# Designing a nanobody against glycine cleavage system H protein

Target, glycine cleavage system H protein: MSLPQDLLYSKEHEWVKQEDGKLRIGITDFAQDELGDIVFVELPEIGEELKVDDPFGSVESVKTVSELYAPVSGKVVEINDDLEDSPEYVNESPYEKAWMIVIEPSDEKELEELLSAENYEAFIQD

Starting nanobody, numbered sequentially along the chain: EVQLVESGGGLVQPGGSLRLSCAASGFTFSKYRMYWVRQAPGKGLEWVATISSKGSRTYYVDSVKGRFTISRDNAKKSLYLQMNSLRAEDTAVYYCARGRPGSGFGPGRRVDSLYRGQGTLVTVSS

Predicted complex (target, then binder):
């Protein structure tokens, strides 16, 4: 349950990793724990243009379905195809195997609105 | 600006059918999971049905399963609810609704935080 300290976080429980001008995005350990066992992940198509707060996909657990909202505007350049056959990676490895999309950001200033690990930890303990 | 306009409500006898429609504008309809929620006289909002952005997955509250069918037409930016075998307890104002960031997790989501239209009244009475 420890938070990676080198990631940025959204209030919608996504993590964002900066990689060579691109952003890798998934959901946090807190989110997967709240959702329960994940049985389905819906992801966008490569090439889709996202604005911050657009839905980009969804996760379905045995308990509920939750929408995924873009933490930063950008163009989808990669999706994690492994999650179609292995949605349980979201529970087992949220920060490693279960990354969801990679985007090319269109407005890097939007990263300034995201939370540090410290601020995200405070947010989820509220 | 997000706009959702419901229609198709009316007075119907028990056992009858109605088809509700919702016209959406002001957002990219095909990106969003959509909901029907209802409010019976003197009661709070109740989640009724949900449909995924592509229409491939649907979900219903137990009391309407087998009687109601949610559907969408993304080309027409329209959401529908086919209601069959109507009962007196189905009497309510029915709202078309869309998710937004901060709606939270869990079954039925936080229906009071969804974007919803003005509603259409369905009265089931002899």
């Amino acid at each position: 349950m420890s938070l990676p300290q080198d990631l940025l976080y959204s209030k919608e429980h996504e993590w964002v990793k900066q990689e060579d001008g691109k952003l890798r995005i998934g959901i946090t350990d807190f989110a997967q724990d709240e959702l329960g066992d994940i049985v389905f992940v819906e992801l966008p198509e490569i090439g889709e243009e996202l604005k911050v707060d657009d839905p980009f996909g969804s996760v379905e657990s045995v308990k509920t379905v939750s929408e995924l909202y873009a933490p930063v505007s950008g163009k989808v350049v990669e999706i994690n195809d492994d999650l179609e056959d292995s949605p349980e990676y979201v529970n087992e490895s949220p920060y490693e195997k279960a990354w969801m999309i990679v985007i090319e950001p269109s407005d890097e200033k939007e990263l300034e609105e995201l939370l540090s690990a410290e601020n995200y930890e405070a947010f989820i303990q509220d | 600006e997000v706009q959702l306009v419901e229609s198709g409500g009316g007075l119907v006898q028990p056992g009858g059918s109605l088809r509700l429609s919702c016209a959406a504008s002001g957002f990219t309809f095909s990106k969003y999971r959509m909901y029907w929620v209802r409010q019976a006289p003197g009661k709070g909002l109740e989640w009724v049905a949900t449909i995924s952005s592509k229409g491939s997955r649907t979900y219903y509250v137990d009391s309407v399963k087998g009687r109601f069918t949610i559907s969408r037409d993304n080309a027409k930016k329209s959401l529908y609810l086919q209601m069959n075998s109507l009962r007196a307890e189905d009497t309510a104002v029915y709202y078309c609704a869309r998710g937004r960031p901060g709606s939270g997790f869990g079954p039925g989501r936080r229906v009071d935080s969804l974007y919803r239209g003005q509603g259409t009244l369905v009265t089931v009475s002899s």

All structures here are computed, and each replacement's effect is inferred from the modelled interface rather than measured.

## Design 1

Problem: How does the starting nanobody respond to Tyr32Arg in CDR1 and Gly106Met in CDR3?

Solution: Predicted binding is reduced. Tyr32 originally rests on target Pro55, and the Gly106 backbone hydrogen-bonds to target Thr64. The variant cannot be placed reliably, so its contacts are unknown.

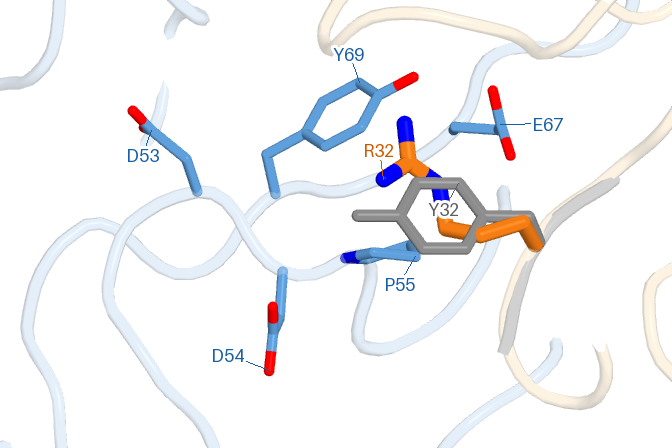
Tyr32Arg overlaid on the earlier pose, with the old side chain gray, the new one orange and target residues, including Asp54 and Pro55, blue. Here and below, any dashes link polar atoms that lie close in one sampled model; the text goes by what most predictions agree on, which may be fewer bonds.

## Design 2

Problem: What do Arg33Lys in CDR1 and Phe105Ile and Arg109Trp in CDR3 do to the starting nanobody?

Solution: They are predicted to be damaging. Arg33 normally contacts target Ser58, Val65 and Glu67, Phe105 nestles against target His13, Ala31, Leu35 and Ser66, and Arg109 has no steady partner. Isoleucine may fill the phenylalanine's site poorly, but no dependable complex emerges to check this.

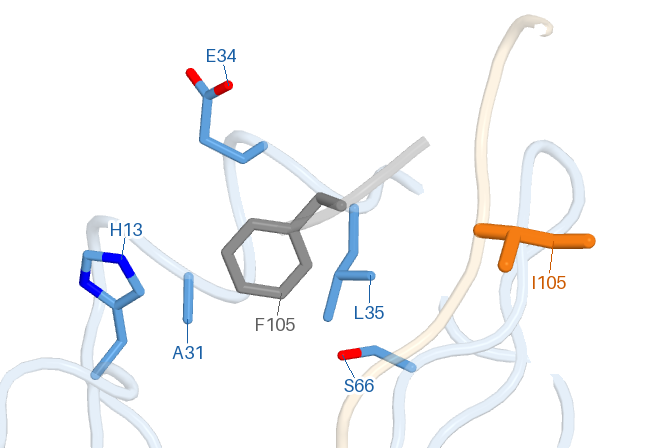
Phe105Ile overlaid on the earlier pose near target His13, Ala31 and Leu35.

## Design 3

Problem: What follows from Arg57Tyr in CDR2 with Pro101Glu in CDR3?

Solution: A weaker binder than the start is expected, and its placement is uncertain. Tyrosine cannot reproduce Arg57's salt bridge to target Glu60. Pro101 lies against target Glu12, Asp53 and Tyr69, where a glutamate could be repelled.

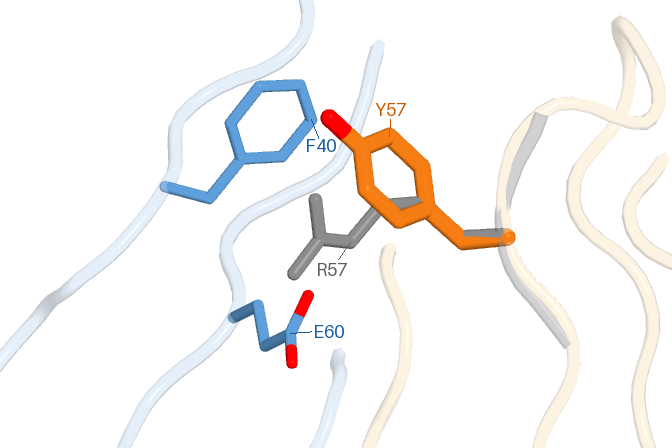
Arg57Tyr overlaid on the earlier pose beside target Phe40 and Glu60.

## Design 4

Problem: How does a design with Lys31Tyr in CDR1 and Arg57Lys in CDR2 compare with the start?

Solution: Predicted binding falls, with no clear bound arrangement. Lys31 contacts target Glu48 and Glu49 and forms a salt bridge with target Asp54, so losing its charge may matter. Lys57 stays positive but may not match arginine's fit against target Phe40 and Glu60.

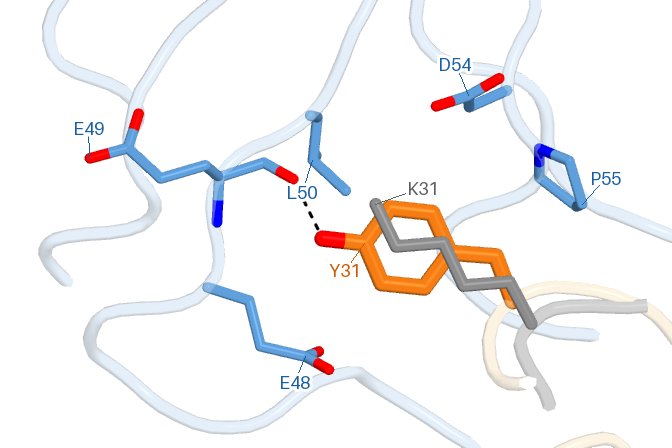
Lys31Tyr near target Glu48, Glu49 and Asp54.

## Design 5

Problem: What happens when the starting nanobody receives Ser30Arg in CDR1 and Pro107Ile in CDR3?

Solution: Predicted binding is improved, making this the best design so far. Ser30 has no steady contact, whereas Arg30 forms a salt bridge with target Glu48. Pro107's packing against target Thr64 gives way to a backbone hydrogen bond from Ile107. Binder Arg33 and Lys54 also gain salt bridges to target Glu60 and Glu45, respectively. Better charge pairing plausibly helps, though neither replacement is tested alone.

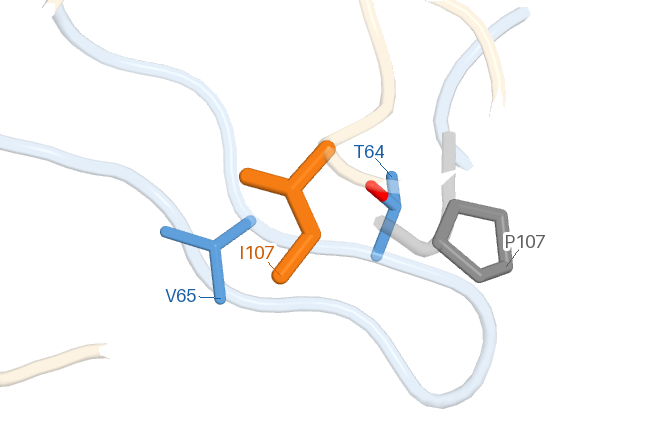
Pro107Ile near target Thr64 and Val65, with the old binder overlaid on the new pose.

## Design 6

Problem: How does design 5 fare with Tyr35His in CDR1 and Arg57Tyr in CDR2?

Solution: It is expected to become a much weaker binder, with no trustworthy pose. Tyr35 only grazes target Glu67, while Arg57 lies on target Phe40 and pairs with Glu60. This second setback involving Arg57Tyr suggests that the salt bridge matters, without proving it.

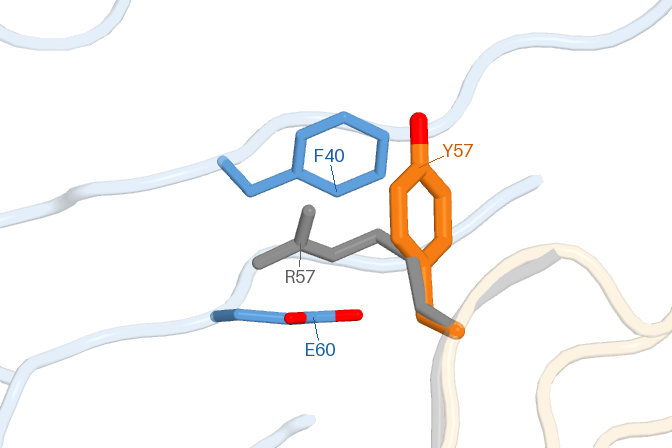
Arg57Tyr superimposed on the earlier pose with target Phe40 and Glu60.

## Design 7

Problem: What is the effect on design 5 of Arg33Glu in CDR1 with Pro101Arg and Gly104Gln in CDR3?

Solution: The combination is predicted to be severely damaging, and the new contacts are unresolved. Arg33Glu reverses a charge that pairs with target Glu60 and sits beside Glu67, probably causing repulsion. Pro101Arg removes a rigid ring from target Asp53 and Tyr69, while Gly104 has no stable contact to lose.

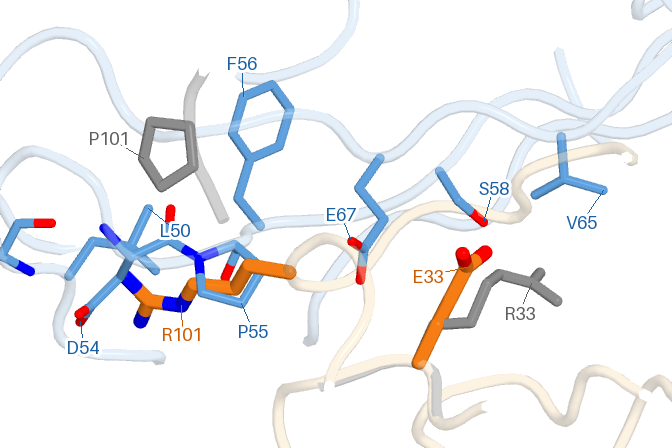
Arg33Glu and Pro101Arg overlaid on the earlier pose, with target Asp54, Ser58, Val65 and Glu67.

## Design 8

Problem: Where do Arg30Lys and Tyr32Val in CDR1, plus Phe105Val in CDR3, leave design 5?

Solution: Predicted binding is greatly reduced, and no reliable complex appears. Lysine keeps the charge that Arg30 offers target Glu48, but the valines replace aromatic rings lying against target Pro55 and the patch around Ala31 and Leu35. Lost packing is a plausible cause.

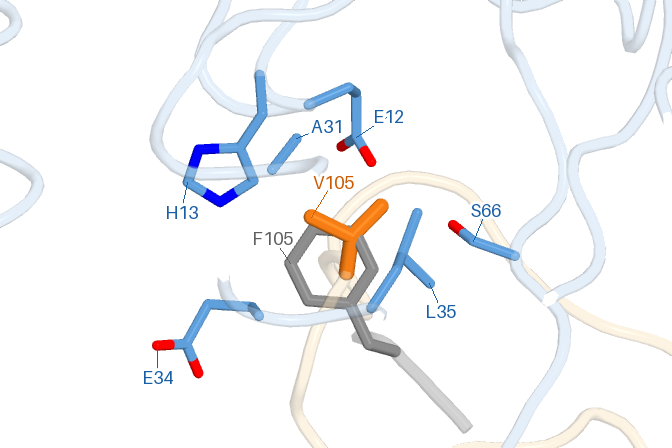
Phe105Val near target His13, Ala31, Glu34 and Leu35.

## Design 9

Problem: What if design 5 takes Ser52Lys in CDR2 with Pro101Lys and Gly106Ser in CDR3?

Solution: A far weaker binder is expected. Beforehand, Ser52 brushes target Glu42, Pro101 meets target Asp53 and Tyr69, and the Gly106 backbone bonds to target Thr64. The new geometry is uncertain, but adding positive charge near acidic residues is evidently not enough.

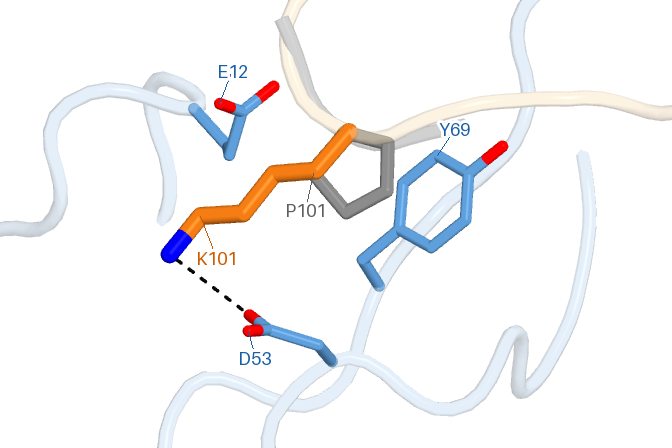
Pro101Lys with target Glu12, Asp53 and Tyr69.

## Design 10

Problem: How do Arg33Leu in CDR1 and Gly106Phe in CDR3 affect design 5?

Solution: The pair is predicted to be advantageous and is carried forward. Leu33 gives up arginine's bonds to target Ser58 and Glu60, but keeps the packing against Val65 and Glu67 and the backbone hydrogen bond to Glu67. Phe106 only skims target Glu34 and Ser66, and binder positions 106 and 107 lose their backbone bonds to target Thr64. These contacts do not explain the gain, although leucine may suit the nonpolar surface of target Val65.

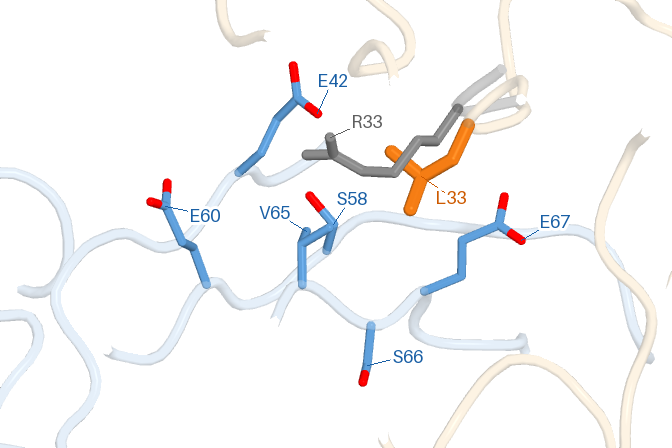
Arg33Leu among target Ser58, Glu60, Val65 and Glu67.

## Design 11

Problem: What comes of adding Leu33Trp in CDR1 and Gly99Thr in CDR3 to design 10?

Solution: Predicted binding drops sharply. Trp33 keeps leucine's contacts and adds target Ser58, while Thr99 hydrogen-bonds to target Glu67 and Tyr69, which glycine hardly reaches. However, binder Ser53 and Arg100 lose hydrogen bonds to target Glu42 and Tyr69, respectively. The extra bulk may displace neighbouring parts of the loops.

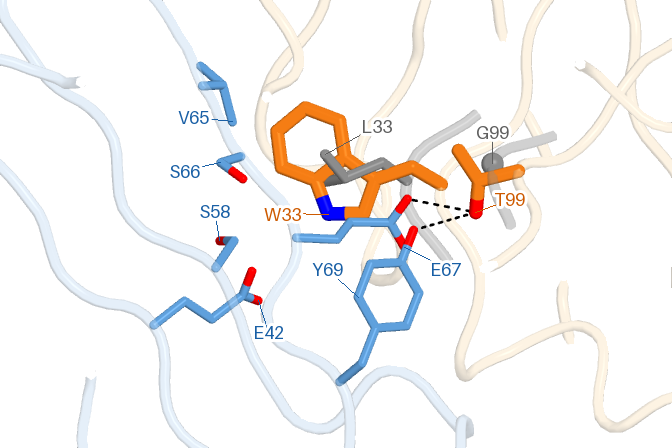
Leu33Trp and Gly99Thr near target Ser58, Val65, Glu67 and Tyr69.

## Design 12

Problem: How does design 10 respond to Leu33Thr in CDR1 and Arg100Lys in CDR3?

Solution: These replacements are predicted to be damaging. Both positions keep their backbone hydrogen bonds, to target Glu67 and Tyr69. Thr33 lacks leucine's contact with target Val65, however, and binder Ser53 loses its bond to target Glu42. Threonine may be too short and polar here.

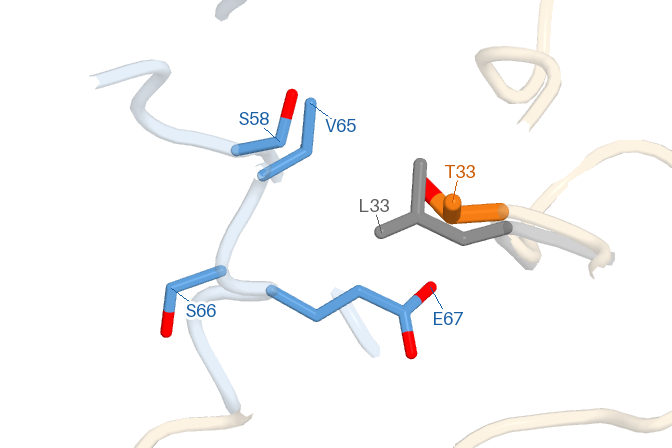
Leu33Thr beside target Ser58, Val65 and Glu67.

## Design 13

Problem: What do Tyr59Arg in CDR2 and Phe105Tyr in CDR3 do to design 10?

Solution: Predicted binding is essentially unchanged, so design 10 remains the best design so far. Arg59 trades tyrosine's hydrogen bond to target Glu60 for a salt bridge and still touches Val65. Tyr105 largely leaves the target patch of His13, Ala31 and Leu35, but binder Phe106 moves onto the first two, possibly compensating.

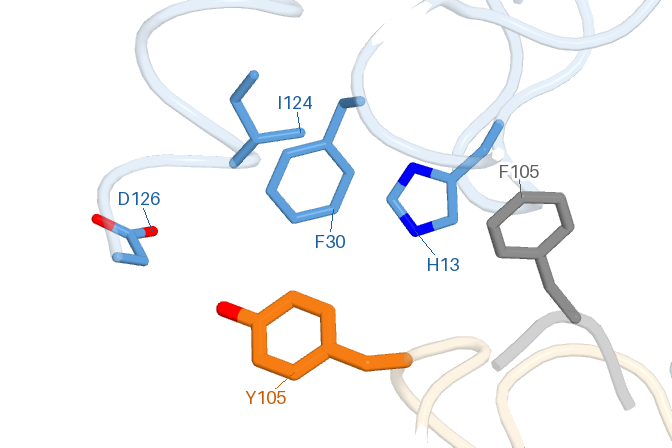
Phe105Tyr with target His13 and Phe30, with the old binder overlaid on the new pose.

## Design 14

Problem: What happens to design 10 with Ser52Asn in CDR2 plus Gly99Ser and Arg109Asp in CDR3?

Solution: It is expected to be a stronger binder, and all three replacements are kept. Glancing contacts become hydrogen bonds, from Asn52 to target Glu42 and from Ser99 to target Glu67 and Tyr69. Position 109 has no steady partner before or after. Binder Ser53 gains a backbone bond to target Glu42, and Phe105 adds packing against target Phe30 and Glu34. Compact polar groups may add bonds without crowding, though their separate contributions are unknown.

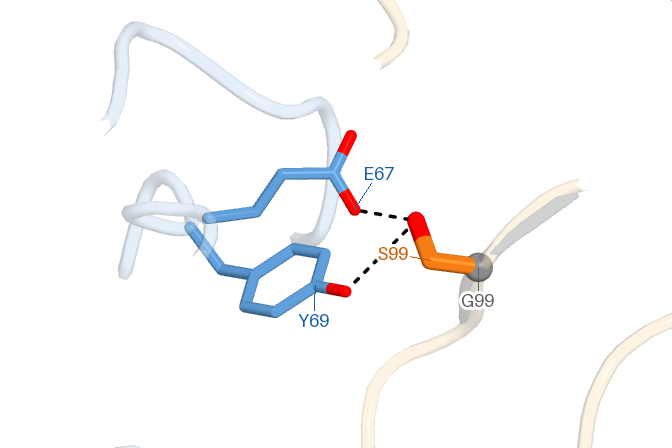
Gly99Ser with target Glu67 and Tyr69.

## Design 15

Problem: How does design 14 fare with Ser99Lys and Arg100Lys, both in CDR3?

Solution: Predicted binding is reduced. Lys99 loses serine's hydrogen bonds to target Glu67 and Tyr69, and Lys100 loses the backbone bond to Tyr69. Because that backbone bond survives Arg100Lys in design 12, the long side chain at binder position 99 is the likelier cause.

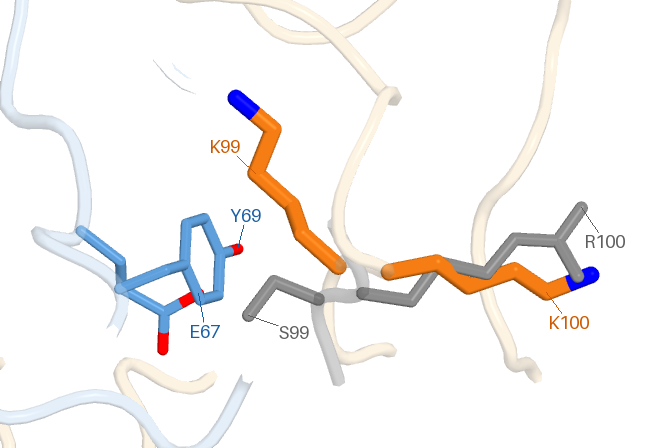
Ser99Lys and Arg100Lys beside target Glu67 and Tyr69.

## What the target wants from a binder

Design 14 is the best overall, with predicted binding greatly improved over the start. It carries Ser30Arg, Arg33Leu, Ser52Asn, Gly99Ser, Gly106Phe, Pro107Ile and Arg109Asp.

Final sequence: EVQLVESGGGLVQPGGSLRLSCAASGFTFRKYLMYWVRQAPGKGLEWVATINSKGSRTYYVDSVKGRFTISRDNAKKSLYLQMNSLRAEDTAVYYCARSRPGSGFFIGDRVDSLYRGQGTLVTVSS

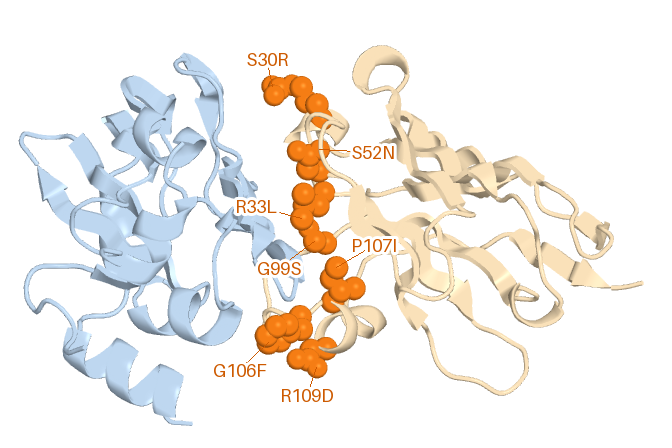
The final complex, with the target pale blue, the binder pale orange and side chains that differ from the start as orange spheres.

The predictions favor positive side chains at binder positions 30, 31 and 57, paired with target Glu48, Asp54 and Glu60. They also favor compact hydrogen-bonding groups: Asn52 and Ser53 facing target Glu42, and Ser99 facing target Glu67 and Tyr69.

For packing, they favor a medium-sized nonpolar residue such as Leu33 on target Val65, and an aromatic ring such as Phe105 on target His13, Ala31 and Leu35. Binder Tyr32 covers target Pro55, Pro101 rests against target Tyr69, and Tyr59 bonds to target Glu60, a position where arginine also appears tolerated.

The predictions disfavor binders with tryptophan, threonine or glutamate at 33, tyrosine at 57, lysine at 99, a charged residue at 101, or isoleucine or valine at 105. Every replacement is tested alongside others, so these preferences for individual positions remain inferences.